User: The target is a bacterial DUF5615 domain-containing protein, possibly a single domain of it: MRCLANENFPLSSVHLLRQAGYDVTSIIQEMPGATDHEVLARASREKRIVLTFDRDYGALVYRMRSPVPSGIVLFRFDPQTPEEPAQWLLRVLQQPGLFLEGKFTVIERERVRQRPL

The starting binder is a nanobody: QVQLVESGGGLVQPGGSLRLSCAASGFIFFIHRMNWVRQPPGKGLEWVSGISAFTGKTTYADSVEGRFTIIRDNDKKMVYLQMTSLKTEDTAVYYCARESDDDPDSDDPPLVVEGQGTQVTVSS

This is the structural model for those sequences.
């Protein structure tokens, strides 16, 4: 699984995902100030799953003909620590039969919901 | 395909108890918030209880709080509704339900009823 962490995704979570063996590109580190379209274009080109807290990514892909990444993960909670988004993602990924590729995935504290892109 | 199969209903006297079961398949059960809803005779669906996927936090309609307990078993992919102190007003078809995935970003997704339900009749 290859990811692209949007600017609002904490670096501490990026580091935890890398320590768990995932290939994560960080917008904070490589493209600070990139627009949502630029983020989607890179994720599509590199076949990466976008990790974000920005609710606009669904509309950009479904309605606006933006480039389609390998997946989108939207986090919908206020993290109590900068590590928490990675901790929740790793917990979700341990679940048998759950795939992020080709899906728009919304992670909340109470549930996860998914729809094909 | 997604299936929710309810069972355990029956005829009971007021003050009695029943335990309803819901067997889930065809979706990733443990990531979903699960719910019980019911349809009294001649009425629409009303929400009864819900249980969160990860924390196990339970919520109840005012009319059943203190009498009903929702339980989930992620290993068996089961949801239960333990009902006690049953009243004639609890007579209904009971369904388990999950939230719609049509818009995963929605704040208040509709509940999806996919099974046939189980009849609970409370009468003397």
């Amino acid at each position: 699984m290859r990811c692209l962490a949007n600017e609002n995704f904490p670096l501490s979570s990026v580091h935890l995902l890398r320590q768990a063996g995932y290939d994560v590109t960080s917008i904070i580190q490589e493209m600070p100030g990139a627009t949502d379209h630029e983020v989607l274009a890179r994720a599509s080109r590199e076949k990466r799953i976008v990790l974000t807290f920005d609710r606009d990514y669904g509309a950009l892909v479904y309605r606006m003909r933006s480039p389609v990444p390998s997946g989108i993960v939207l986090f919908r909670f206020d993290p109590q620590t900068p590590e928490e988004p990675a901790q929740w993602l790793l917990r979700v990924l341990q679940q048998p039969g759950l795939f992020l590729e080709g899906k728009f995935t919304v992670i909340e504290r109470e549930r996860v919901r998914q729809r094909p892109l | 395909q997604v299936q929710l199969v309810e069972s355990g209903g029956g005829l009971v006297q007021p003050g009695g108890s029943l335990r309803l079961s819901c067997a889930a398949s065809g979706f990733i059960f443990f990531i979903h918030r699960m719910n019980w809803v019911r349809q009294p005779p001649g009425k629409g669906l009303e929400w009864v209880s819900g249980i969160s996927a990860f924390t196990g936090k339970t919520t109840y309609a005012d009319s059943v709080e203190g009498r009903f307990t929702i339980i989930r078993d992620n290993d068996k992919k089961m949801v239960y509704l333990q009902m006690t102190s049953l009243k004639t007003e609890d007579t209904a078809v009971y369904y388990c339900a999950r939230e719609s995935d049509d818009d995963p970003d929605s704040d208040d997704p509709p509940l999806v009823v996919e099974g046939q339900g189980t009849q609970v009749t409370v009468s003397s």

How does it sit on the target?

Advisor: All structures and binding effects here are computed, not measured, and reflect a prediction model's assessment of the interface. Numbering is sequential along each chain and follows no antibody scheme.

The binder's first loop lays Ile28, Phe30 and Ile31 over target Gln95, Pro96, Leu98 and Val112. In its second loop, Ala53 pairs backbone to backbone with target Glu110, and Phe54 rests against target Trp88 and Arg91. Its long third loop sets Pro104 against target Phe104, Val106 and Arg113 through Arg115, while binder Glu99, Asp105 and Asp107 form salt bridges with target arginines.

This is the first template, meaning the best design so far, on which each new one is built and judged.

User: What does the replacement I31L do in the binder?

Advisor: The predicted effect of I31L is negative, so the template stays. Ile31 touches target Leu98 and Val112 and shares a backbone hydrogen bond with the latter. With leucine, the binder cannot be placed reliably. Both side chains are hydrophobic, so shape may matter: isoleucine branches closer to the backbone and suits strand-like pairing.

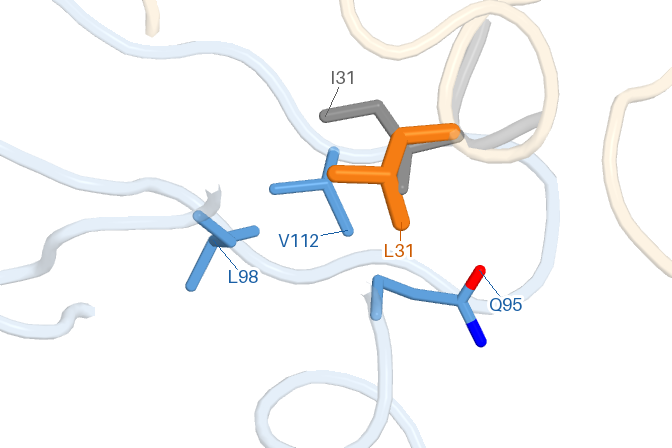
I31L near target Gln95, Leu98 and Val112, with the old side chain gray, the new one orange and target residues blue. These views use one predicted model apiece and draw its polar contacts as dashes; a bond that most other predictions lack is treated as absent in the text.

User: What about F30L with D101Q?

Advisor: F30L with D101Q is favored by the calculation and becomes the template. Leu30 keeps the contact with target Gln95 but gives up Pro96. Where Asp101 only grazes the target, Gln101 lies against its Arg113 and hydrogen-bonds to its Gln114 backbone. Binder Ile31 also reaches target Gln95. The longer, neutral amide may fit better here, though neither replacement can be credited alone.

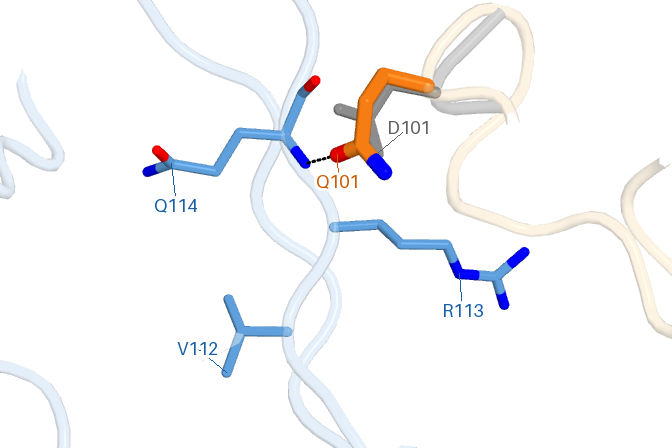
D101Q beside target Val112, Arg113 and Gln114.

User: And E99N together with P104A?

Advisor: This pair has a strongly negative predicted effect and is dropped. In the template, Glu99 forms a salt bridge with target Arg111, and Pro104 nestles against target Phe104 and Val106. The design removes both the charge and the ring, and no dependable binding arrangement emerges. Either loss could be responsible.

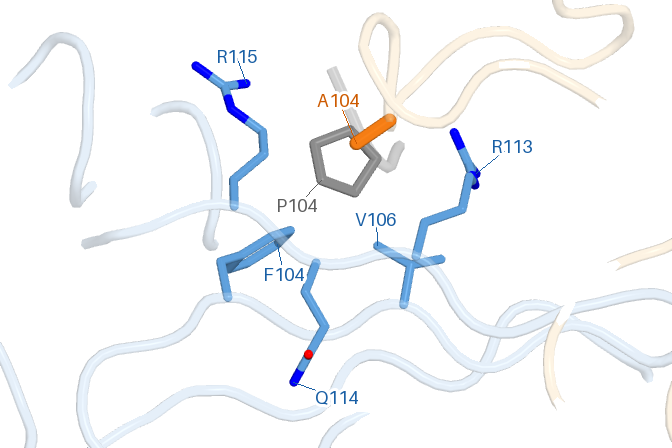
P104A with target Phe104, Val106 and Arg113 through Arg115.

User: How do A53H and S106D fare together?

Advisor: They are heavily disfavored by the calculation. Ala53 shares a backbone hydrogen bond with target Glu110, and Ser106 hydrogen-bonds to target Arg113; after the replacements, the binder's position is uncertain. Histidine might crowd a close backbone approach, or aspartate might repel its acidic neighbors in the loop. The template stands.

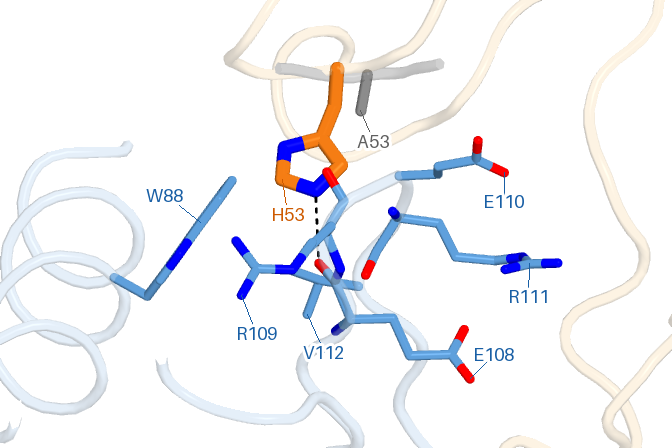
A53H among target Trp88 and Glu108 through Val112.

User: What happens with P104D?

Advisor: For P104D, the predicted effect is large and negative, so proline stays. Its ring sits against target Phe104 and Val106, whereas the aspartate design yields no trustworthy complex. Despite the nearby target arginines, a charge probably suits this hydrophobic patch poorly, and the loop loses proline's stiffness.

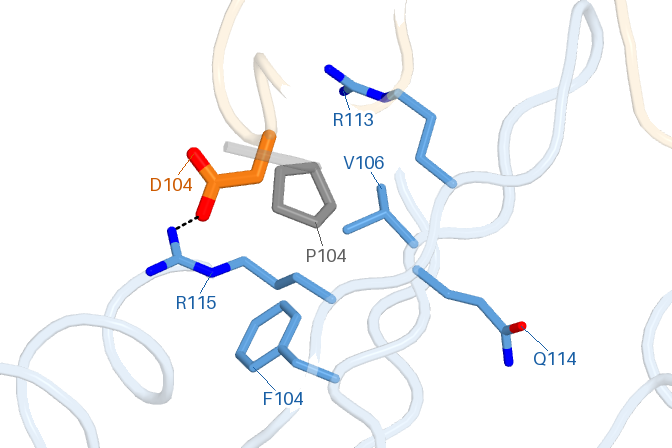
P104D with target Phe104, Val106 and Arg113 through Arg115.

User: And P104A by itself?

Advisor: Alone, P104A is also strongly disfavored by the calculation and is not kept. Alanine retains the backbone hydrogen bond to target Arg113 but loses contact with target Phe104, Val106 and Arg115. Next door, binder Asp105 loses its salt bridges to target Arg55 and Arg76. Proline thus appears both to fill the patch and to position the loop. Its loss could suffice to explain the earlier result with E99N.

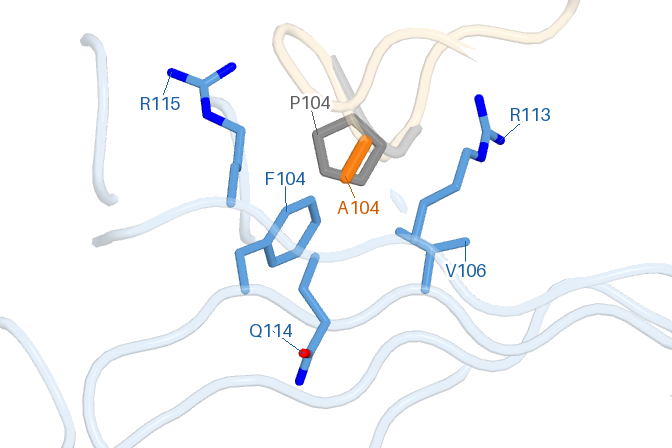
P104A alone, beside target Phe104, Val106 and Arg113 through Arg115.

User: What do Q101D and D105G do?

Advisor: Their predicted effect is negative, leaving the template unchanged. Returning to Asp101 gives up the hydrogen bond to the target's Gln114 backbone. Gly105 keeps a backbone hydrogen bond to target Arg76, but lacks aspartate's salt bridges and its contacts with target Leu74 and Phe104. Glycine may also loosen the loop, though the two effects cannot be separated.

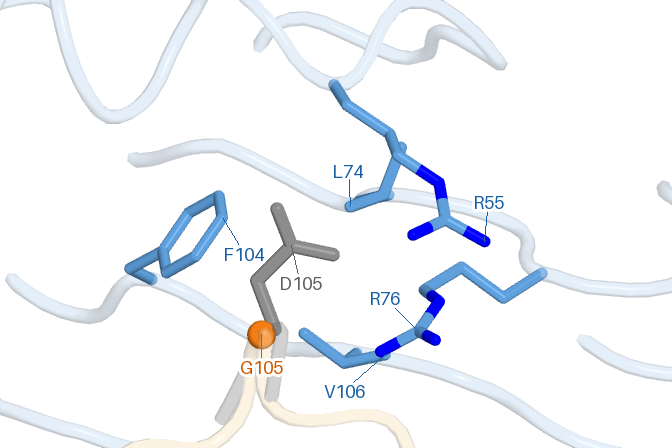
D105G near target Arg55, Leu74, Arg76 and Phe104.

User: How about I28F with D105L?

Advisor: That design is sharply disfavored by the calculation and set aside. The template's Ile28 touches target Leu98, and its Asp105 pairs with target Arg55 and Arg76. The new design has no reliable placement, so contacts cannot show whether the bulkier Phe28 or the uncharged Leu105 is responsible.

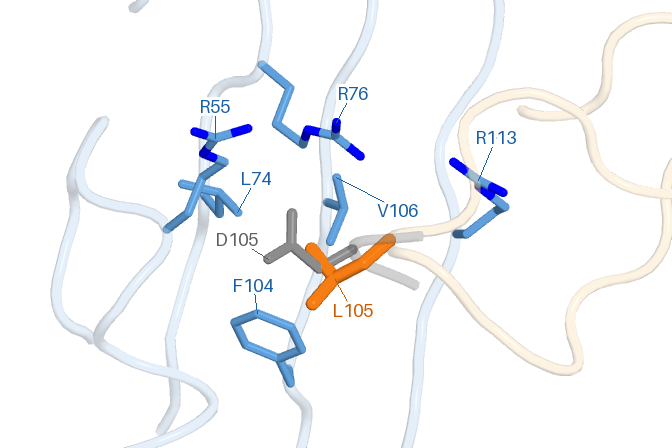
D105L near target Arg55, Leu74, Arg76 and Phe104.

User: What comes of I31W plus E99Q?

Advisor: I31W plus E99Q has a strongly negative predicted effect, and neither is retained. Ile31 fits among target Gln95, Leu98 and Val112, while Glu99 pairs with target Arg111. The altered binder finds no convincing position. Tryptophan may be too large, consistent with the shape preference suggested by I31L, but glutamine also removes a charge.

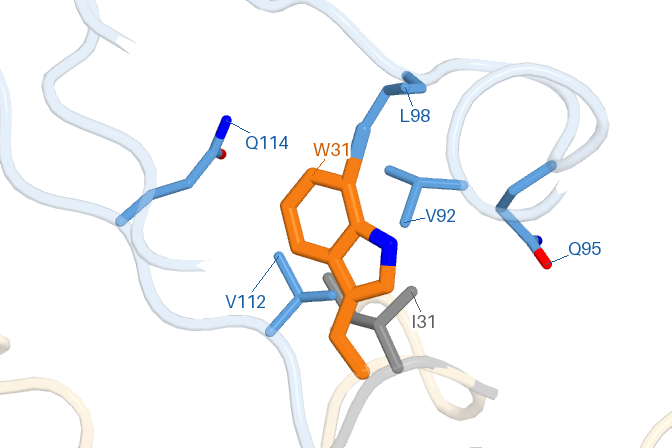
I31W among target Val92, Gln95, Leu98 and Val112.

User: And D107W?

Advisor: D107W is disfavored by the calculation by a wide margin, so aspartate remains. Asp107 forms salt bridges with target Arg55 and Arg76; with tryptophan, the complex is too uncertain to describe. A small acid plausibly suits these positive charges better than a bulky, neutral ring.

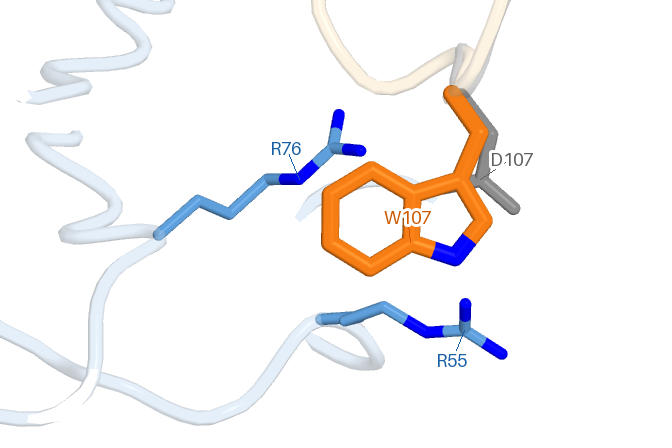
D107W beside target Arg55 and Arg76.

User: What does F54Y do in the second loop?

Advisor: The predicted effect of F54Y is positive, and it joins the template. Like phenylalanine, tyrosine rests against target Trp88, but its hydroxyl adds a hydrogen bond to Glu84 on the same target helix. Its backbone also bonds with target Arg91 and Arg109.

Elsewhere, binder Leu30 gains contact with target Trp88 and Arg91, while binder Arg33 and Glu99 no longer lie closely against target Arg111. The polar tip may settle the binder toward the helix.

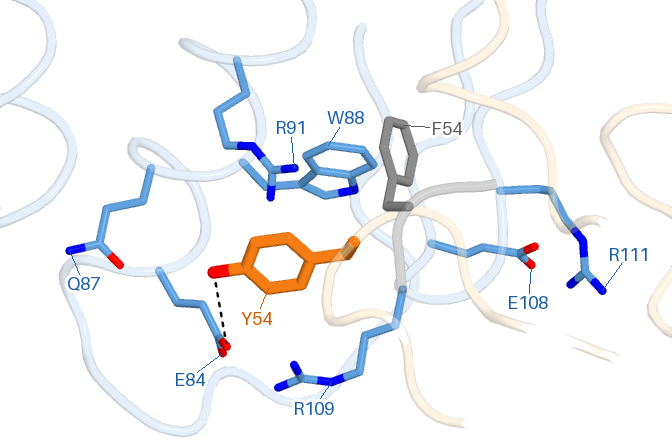
F54Y among target Glu84, Trp88, Arg91 and Arg109.

User: How does P104K fare on this template?

Advisor: P104K is strongly disfavored by the calculation and is discarded. Proline here touches target Val106, Arg113 and Arg115, whereas lysine only brushes Arg113. Binder Asp105 and Ser106 lose hydrogen bonds too. Repulsion from the arginines may contribute, but the alanine and aspartate results point to a need for proline's compact, rigid ring.

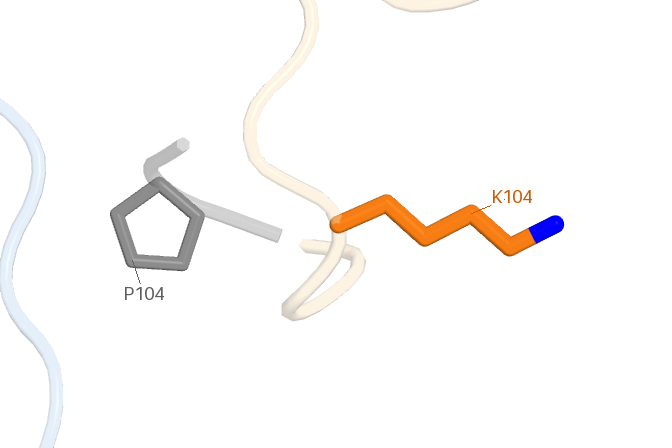
P104K, with the old binder laid onto the new pose and no target residue close enough to draw.

User: What about I28T with R33I?

Advisor: Together they have a large negative predicted effect, so the template holds. Ile28 lies against target Gln95 and Leu98, but the smaller, polar threonine hardly reaches that loop. Arg33 makes a salt bridge and a backbone hydrogen bond with target Glu110; isoleucine touches it but makes neither. Removing a positive charge near target Arg111 apparently does not compensate, and either replacement could drive the result.

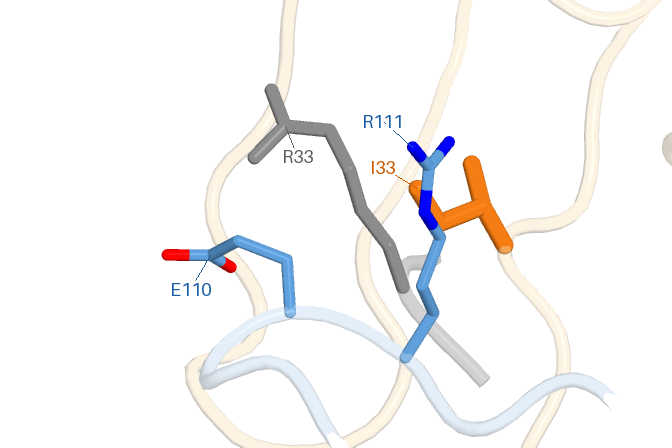
R33I beside target Glu110 and Arg111.

User: And Y54L?

Advisor: Y54L is heavily disfavored by the calculation, and tyrosine stays. Leucine still touches target Trp88 but loses the hydrogen bonds to target Glu84, Arg91 and Arg109. Some contacts appear elsewhere, including a hydrogen bond from binder Ser52 to target Glu110, while others vanish. Hydrophobicity alone seems insufficient here without tyrosine's reach and hydroxyl.

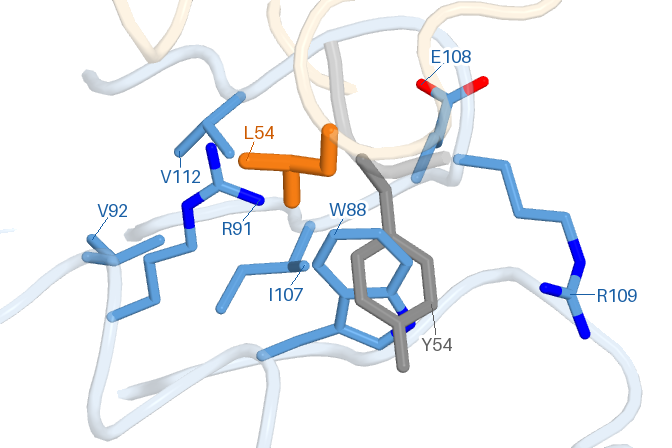
Y54L near target Trp88, Arg91, Val92 and Arg109.

User: What happens with D105W?

Advisor: D105W is favored by the calculation, giving a new template. By this stage, Asp105 forms its salt bridge with target Arg115. Tryptophan trades that for contact with target Phe104 and keeps the backbone hydrogen bond to target Arg76, although binder Pro104 loses its own bond to that arginine. Covering an aromatic surface may be worth more here than the charge pair.

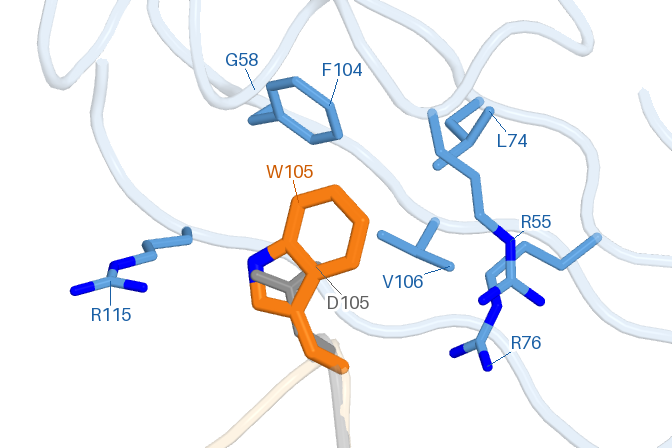
D105W among target Leu74, Arg76, Phe104 and Arg115.

User: And W105L with P109G?

Advisor: The predicted effect of this pair is negative, so neither carries forward. Leu105 still touches target Phe104 but lacks tryptophan's backbone hydrogen bond to target Arg76. Pro109 rests against target Arg111, whereas glycine merely skims target Arg113. New backbone hydrogen bonds from binder Ala53, Ser106 and Asp107 seem not to compensate. A smaller side chain, a more flexible loop, or both could explain this.

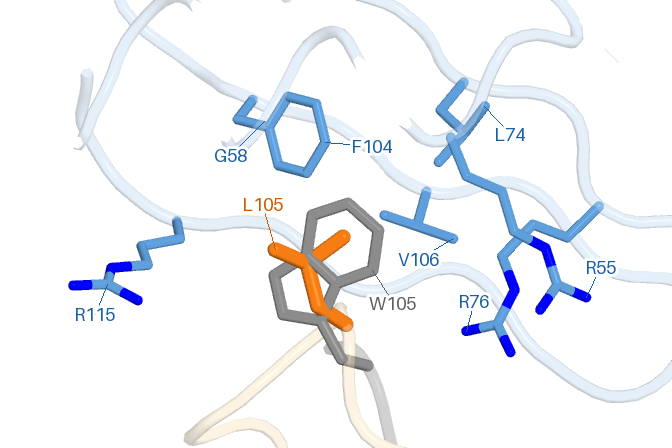
W105L among target Leu74, Arg76, Phe104 and Arg115.

User: Which design comes out best overall?

Advisor: The one carrying F30L, F54Y, D101Q and D105W is strongly favored over the start by the calculation, and its interface is predicted with confidence. Its sequence is: QVQLVESGGGLVQPGGSLRLSCAASGFIFLIHRMNWVRQPPGKGLEWVSGISAYTGKTTYADSVEGRFTIIRDNDKKMVYLQMTSLKTEDTAVYYCARESQDDPWSDDPPLVVEGQGTQVTVSS

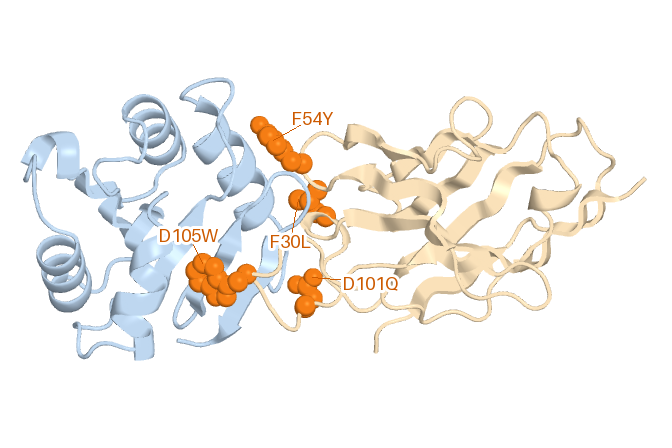
The whole final complex, with the target pale blue, the binder pale orange and side chains that differ from the start as orange spheres.

User: What does this target want from a binder?

Advisor: The predictions favor a rigid Pro104 against the target's Val106, Arg113 and Arg115, with a large aromatic Trp105 over target Phe104. At the helix, they favor binder Tyr54, whose ring meets target Trp88 and whose polar tip reaches Glu84. Binder Ile31 supplies a branched hydrophobic fit against target Val92, Leu98 and Val112, and binder Asp107 supplies an acid for target Arg76.

Support for binder Ile28, Leu30, Gln101 and Pro109 comes only from paired replacements. The same holds for its small Ala53 and Ser106, and for its Arg33 and Glu99, which complement target Glu110 and Arg111.

The predictions argue against replacing binder Pro104, putting leucine at 31 or 54, or swapping Asp107 for tryptophan. They favor matching each side chain to its own patch: the same aspartate-to-tryptophan replacement is favored at 105, beside an aromatic surface, and strongly disfavored at 107, facing arginines.